# Nanobody design against the cysteine-rich CPCC protein

The site on cysteine-rich CPCC, a protein from Gammaproteobacteria, posed a problem of mixed chemistry. Its loops and helices placed aromatic and aliphatic side chains among charged and polar ones, so a binder had to cover greasy surface without stranding hydrogen-bonding groups. All structures and binding outcomes here were computed, with no measured affinities behind them.

Target sequence, possibly one domain of the protein: MFLDMREESRTVECPCCGYICLKSGEYGEICQICYWEYDEEVEFRGTNPSVLNHGLTLIEARNNFDQFGACEERLVQYCLPPEARKEYKHVSET

Starting nanobody: DVQLVESGGGSVQAGGSLRLSCAASGKYFKPPAMGWFRQAPGKEREGVAAGNMVFGDTYYADSVKGRFTVSLDNAENTVYLQMNSLKPEDTALYYCAADRRPSRNLLRVSSWAYWGQGTQVTVSS

Numbering ran sequentially along each chain, without an antibody scheme. Initially, the binder's CDR1 lay against target residues from Q77 to A84, and CDR2 against target H54, R74, L75 and Y78. CDR3 reached target I30, Y35 and E37. Each candidate was made from the current lead and compared with it.

Candidate 1. The substitution was P to L at position 102 in CDR3, where proline only grazed target Y35, E37 and H54. Owing to this change, the complex was predicted to strengthen, and the candidate became the lead. Leucine packed against target Y35, H54 and L75, probably because its longer nonpolar side chain reached surface that proline left uncovered.

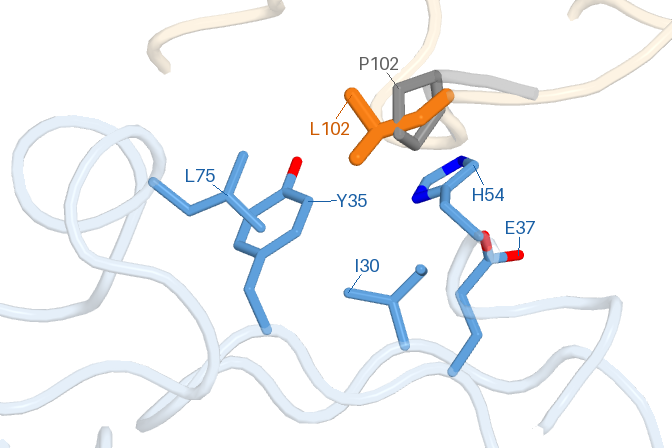
P to L at position 102 near target Y35, H54 and L75, with the old side chain gray, the new one orange and target residues blue. These views use one predicted model apiece and draw its polar contacts as dashes; the text counts only contacts that most of the models share.

Candidate 2. CDR3 received S to H at position 103 and N to D at position 105. The serine hydrogen-bonded to target H54, while the asparagine had no stable contact. After these substitutions, predicted affinity was about level with the current lead, which stayed. Histidine merely brushed target E37 and aspartate engaged nothing, suggesting that the serine's bond was dispensable.

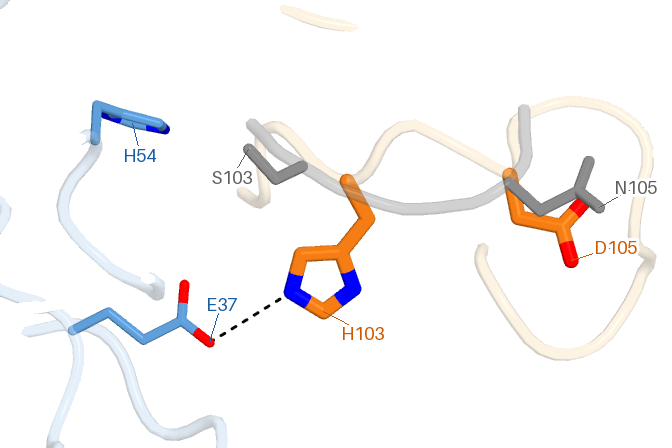
S to H at position 103 and N to D at position 105, with target E37 and H54.

Candidate 3. This combined A to V at position 33 in CDR1 with W to F at position 112 in CDR3, neither in steady contact with the target. Once both were introduced, the modelled interaction strengthened, giving a new lead. The new residues also stayed off the target, so contacts did not explain the gain. Either might have helped support the loops.

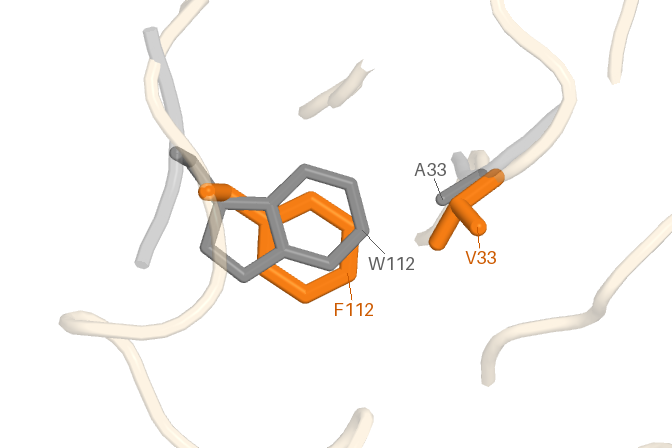
A to V at position 33 and W to F at position 112, with no target residue close enough to draw.

Candidate 4. V to W at position 54 in CDR2 accompanied R to Y at position 100 in CDR3. The valine packed against target R74, L75 and Y78, and the arginine shared a backbone hydrogen bond with target Y35. The pair amounted to a severe downgrade in predicted binding and was dropped. No reliable binding arrangement emerged. Tryptophan may have overfilled the valine's space, but tyrosine could also have been responsible.

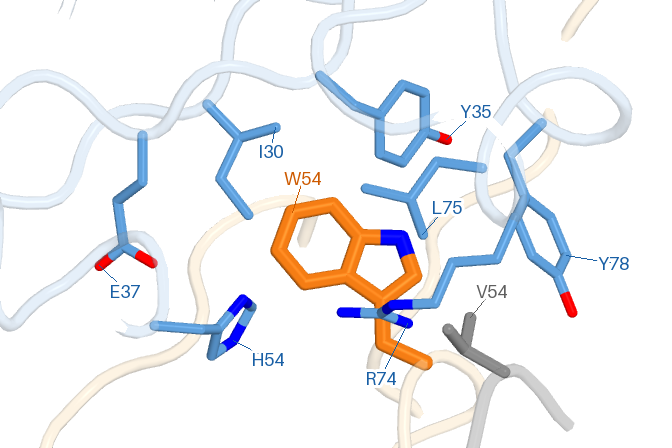
V to W at position 54, with target R74, L75 and Y78.

Candidate 5. F to V at position 55 in CDR2 was paired with R to Y at position 100. The phenylalanine rested on target H54 and R74, and the arginine bonded to target Y35. Owing to the pair, the modelled complex weakened greatly, and the lead stood. Valine held no contact, while tyrosine packed on target Q32 and formed a backbone-to-backbone hydrogen bond with target I30. The binder shifted, its K30, P32 and V54 leaving target Q77, Y78 and R74 respectively. New contacts around target G28, I30 and Y35 apparently could not compensate.

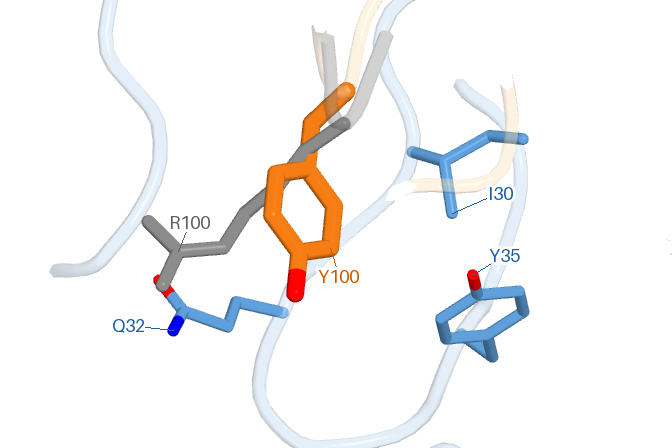
R to Y at position 100 with target I30, Q32 and Y35, the old binder overlaid on the new pose.

Candidate 6. The substitution was K to N at position 30 in CDR1, where lysine lay against target Q77 and Y78. After it, the binder showed roughly equal predicted affinity, and the lead was retained. Asparagine packed on target Y78 and hydrogen-bonded to the backbone of target Q77, while CDR3 picked up contacts with target I30, E37 and V51. Lysine's charge therefore seemed unnecessary.

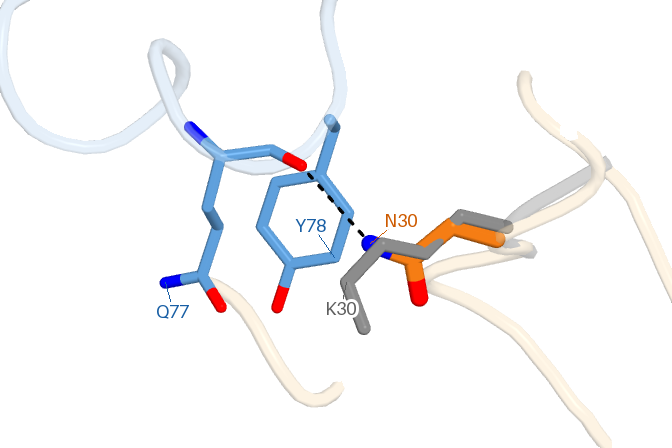
K to N at position 30, with target Q77 and Y78.

Candidate 7. P to L at position 32 replaced a CDR1 proline that sat against target Y78. Once leucine was introduced, the predicted interaction weakened sharply, and the change was discarded. The binder could no longer be placed with confidence. Proline both restrains the backbone and packs compactly against aromatic rings, and leucine probably could not reproduce that combination.

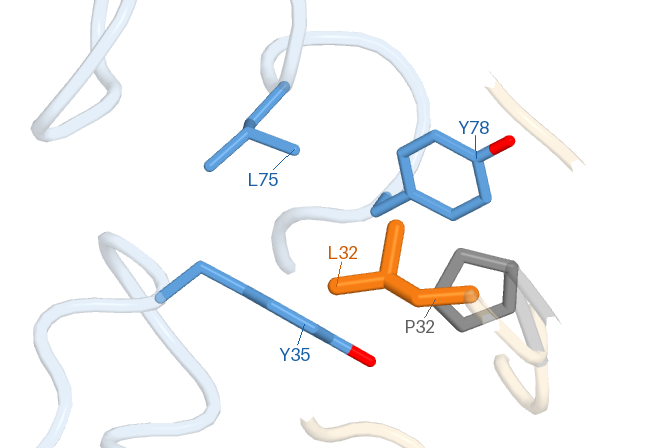
P to L at position 32, with target Y35, L75 and Y78.

Candidate 8. Y to F at position 28 in CDR1 came with L to M at position 102. The tyrosine covered target L80, P81 and A84, and in the current lead the leucine touched target H54 and L75. Together they were a downgrade to predicted binding and were not kept. Phenylalanine preserved the ring's contacts, while methionine packed on target Y35 and L75 but missed H54. Either the lost hydroxyl or methionine's flexibility might have been the cost.

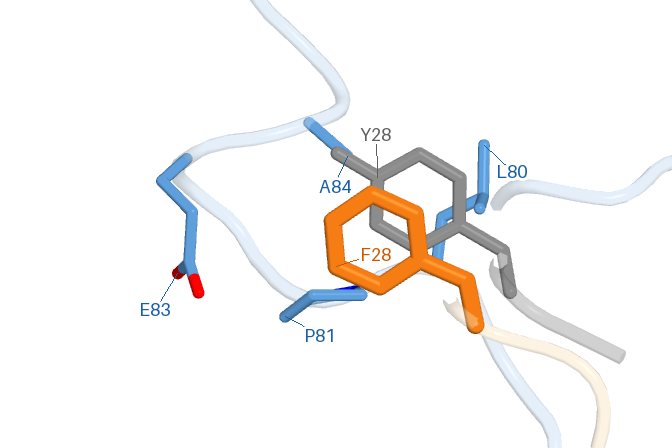
Y to F at position 28, with target L80, P81 and A84.

Candidate 9. K to T at position 30 replaced the lysine lying on target Q77 and Y78. With this substitution, the complex was predicted to hold about as before, leaving the lead in place. Threonine hardly reached either residue, and binder R100 gained packing on target Y35. Close contact at position 30 appeared to matter little.

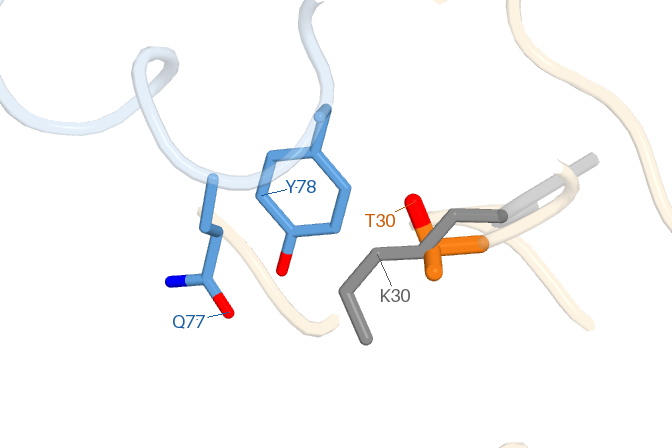
K to T at position 30, with target Q77 and Y78.

Candidate 10. P to L at position 32 was joined by R to G at position 100, altering the residues that met target Y78 and Y35 respectively. After both, predicted affinity fell far below that of the current lead, which remained. No dependable pose was found. The leucine had done as much alone, so glycine's effect could not be read.

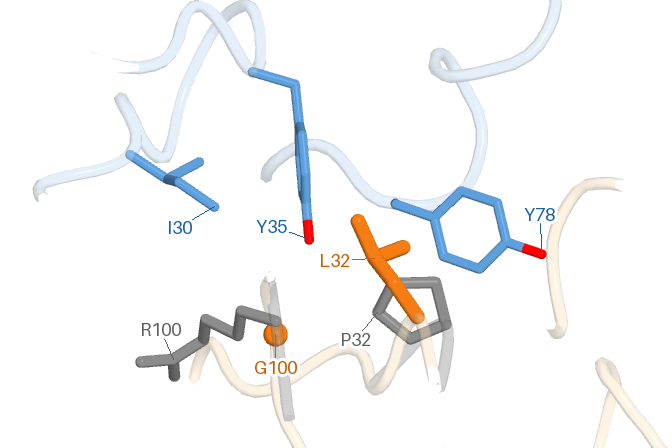
P to L at position 32 and R to G at position 100, overlaid on the earlier pose, with target I30, Y35 and Y78.

Candidate 11. The substitutions were K to M at position 30, beside target Q77 and Y78, and V to F at position 54, against target R74, L75 and Y78. Once they were introduced, the modelled interaction weakened, and neither was adopted. Methionine only skimmed its neighbors, and phenylalanine kept target R74 and L75 but lost Y78. Binder F55 also left target R74, and the binder's framework N74 lost its hydrogen bond to target Y78. Crowding by the new ring was plausible, though not isolated.

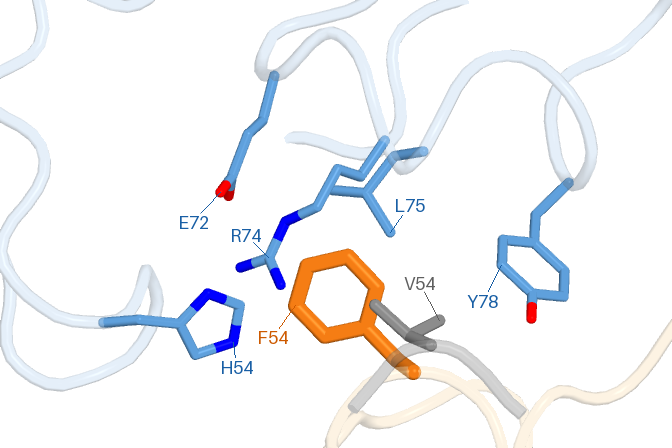
V to F at position 54, with target R74, L75 and Y78.

Candidate 12. P to R at position 32, next to target Y78, came with F to Y at position 55, next to target H54 and R74. This was a major downgrade in computed binding, and the lead was unchanged. The model gave no trustworthy pose. Losing proline was the likelier cause, given candidate 7, although the added hydroxyl might have contributed.

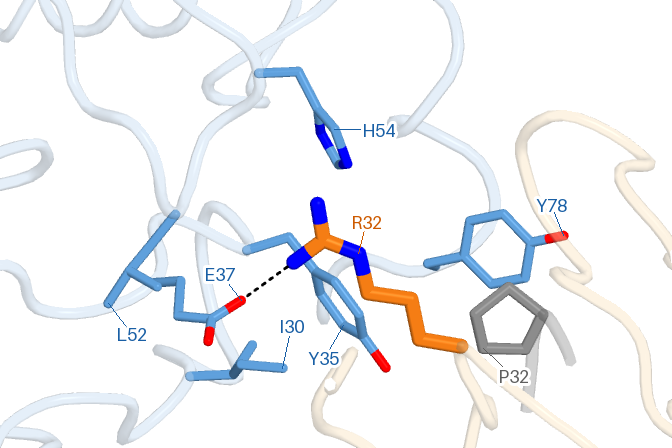
P to R at position 32, with target Y35, H54 and Y78.

Candidate 13. CDR1 received Y to S at position 28 and K to R at position 30, where the old residues covered target L80, P81 and A84, and target Q77 and Y78, respectively. Owing to these changes, the predicted complex weakened drastically, and both were dropped. The binder's placement became uncertain. Since position 30 had tolerated other residues, suspicion fell on serine, which offered no ring to cover the nonpolar patch.

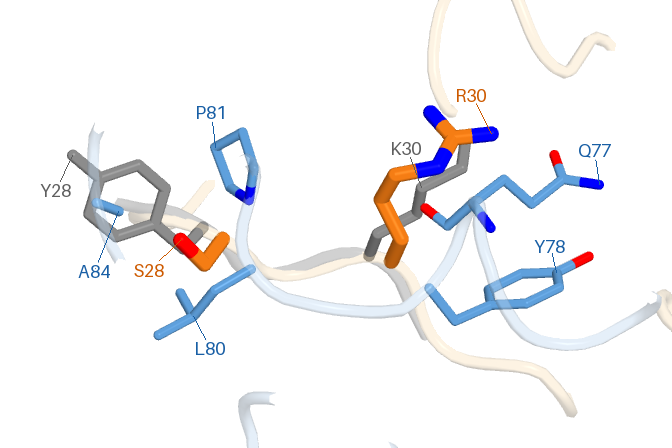
Y to S at position 28 and K to R at position 30, overlaid on the earlier pose, with target Q77, Y78, L80, P81 and A84.

Candidate 14. V to P at position 109 and F to Y at position 112 changed CDR3 residues without lasting target contacts. Afterwards, expected affinity roughly matched the current lead, which was kept. Neither replacement engaged the target, consistent with tolerance away from the interface, although binder R101 gained packing on target E37.

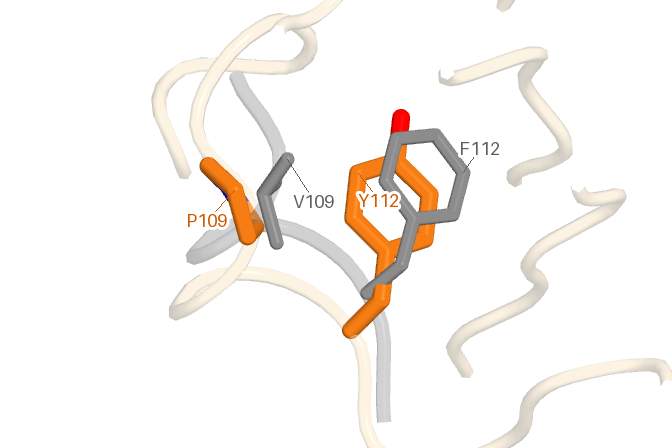
V to P at position 109 and F to Y at position 112, with no target residue near enough to show.

Candidate 15. Y to F at position 28, over target L80, P81 and A84, accompanied R to T at position 101, which rested on target I30. Once these were introduced, the predicted interaction became much weaker, and the candidate was set aside. No convincing pose remained. Phenylalanine had kept its contacts in candidate 8, hinting that threonine was too short to replace arginine's long aliphatic stem.

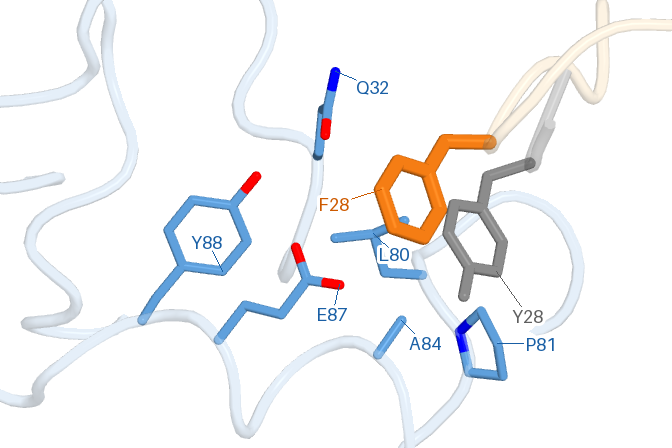
Y to F at position 28, overlaid on the earlier pose, with target L80, P81 and A84.

Candidate 16. K to Y at position 30 and P to Y at position 32 replaced residues that both touched target Y78, the lysine also reaching Q77. They proved a steep downgrade to modelled binding and were not carried forward. The binder had no well-defined placement. Proline loss was again suspect, and the added rings may have crowded each other.

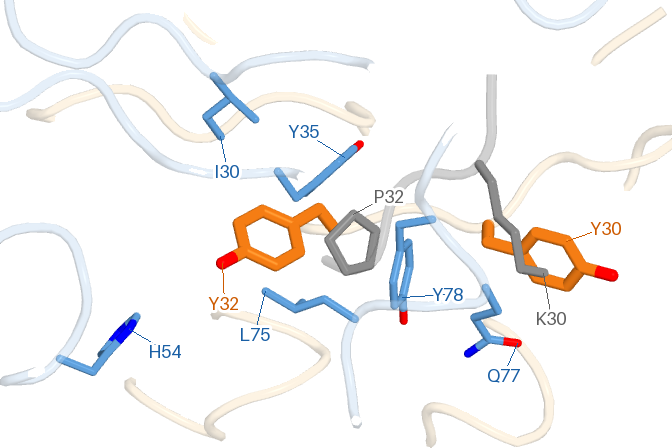
K to Y at position 30 and P to Y at position 32, with target Y35, Q77 and Y78.

Candidate 17. CDR3 received S to T at position 103 and L to Y at position 106, neither of which held a steady target contact in the current lead. Owing to the pair, the complex was predicted to strengthen, and it became the lead. Threonine hydrogen-bonded to the backbone of target L52 and packed on target H54, while binder R100 gained packing on target I30 and Y35. Tyrosine stayed off the target. Threonine's hydroxyl and methyl seemed well matched to this spot, but its contribution was not tested alone.

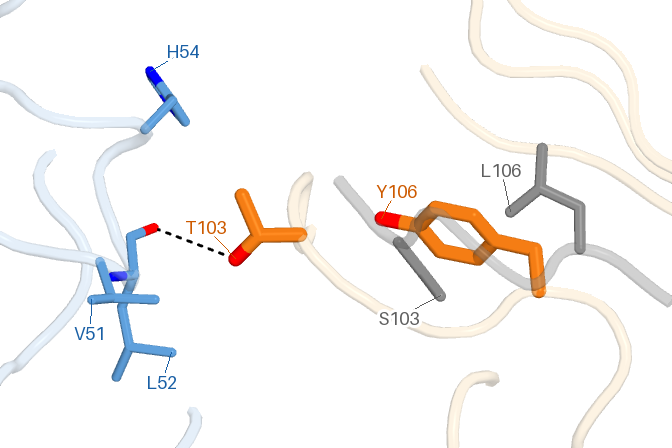
S to T at position 103 and L to Y at position 106, with target V51, L52 and H54.

Candidate 17 was the best design overall, with a confidently modelled interface and far better predicted binding than the start. It carried V33, L102, T103, Y106 and F112 as its substitutions.

Final nanobody: DVQLVESGGGSVQAGGSLRLSCAASGKYFKPPVMGWFRQAPGKEREGVAAGNMVFGDTYYADSVKGRFTVSLDNAENTVYLQMNSLKPEDTALYYCAADRRLTRNYLRVSSFAYWGQGTQVTVSS

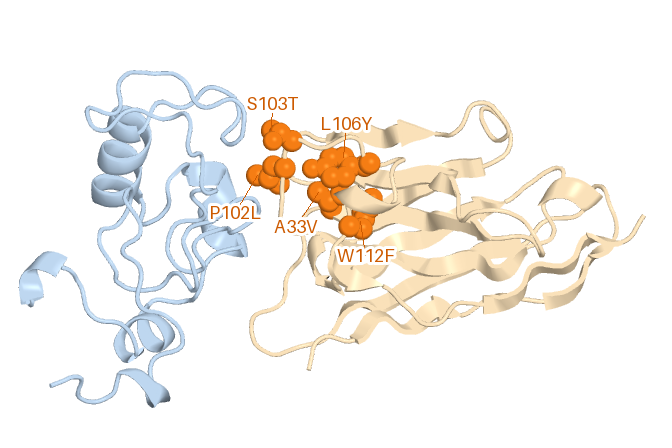
The final complex, with the target pale blue, the binder pale orange and side chains differing from the start as orange spheres.

The predictions favored a binder that covered the target's nonpolar surface with closely fitted side chains. In CDR3, this meant leucine at position 102 against target Y35, H54 and L75. The best design also had a small polar threonine at 103 by target L52 and H54, R100 and R101 along target I30, and an unvaried salt bridge from R104 to target E37. In CDR1, they favored proline at 32 against target Y78 and tyrosine at 28 over target L80, P81 and A84, while position 30 accepted lysine, asparagine or threonine. In CDR2, they favored compact valine at 54 against target R74, L75 and Y78, beside aromatic phenylalanine at 55.

The clearest change to avoid was replacing binder P32. Enlarging binder V54, or replacing binder Y28, F55, R100 or R101, was also disfavored, although that evidence came only from paired substitutions.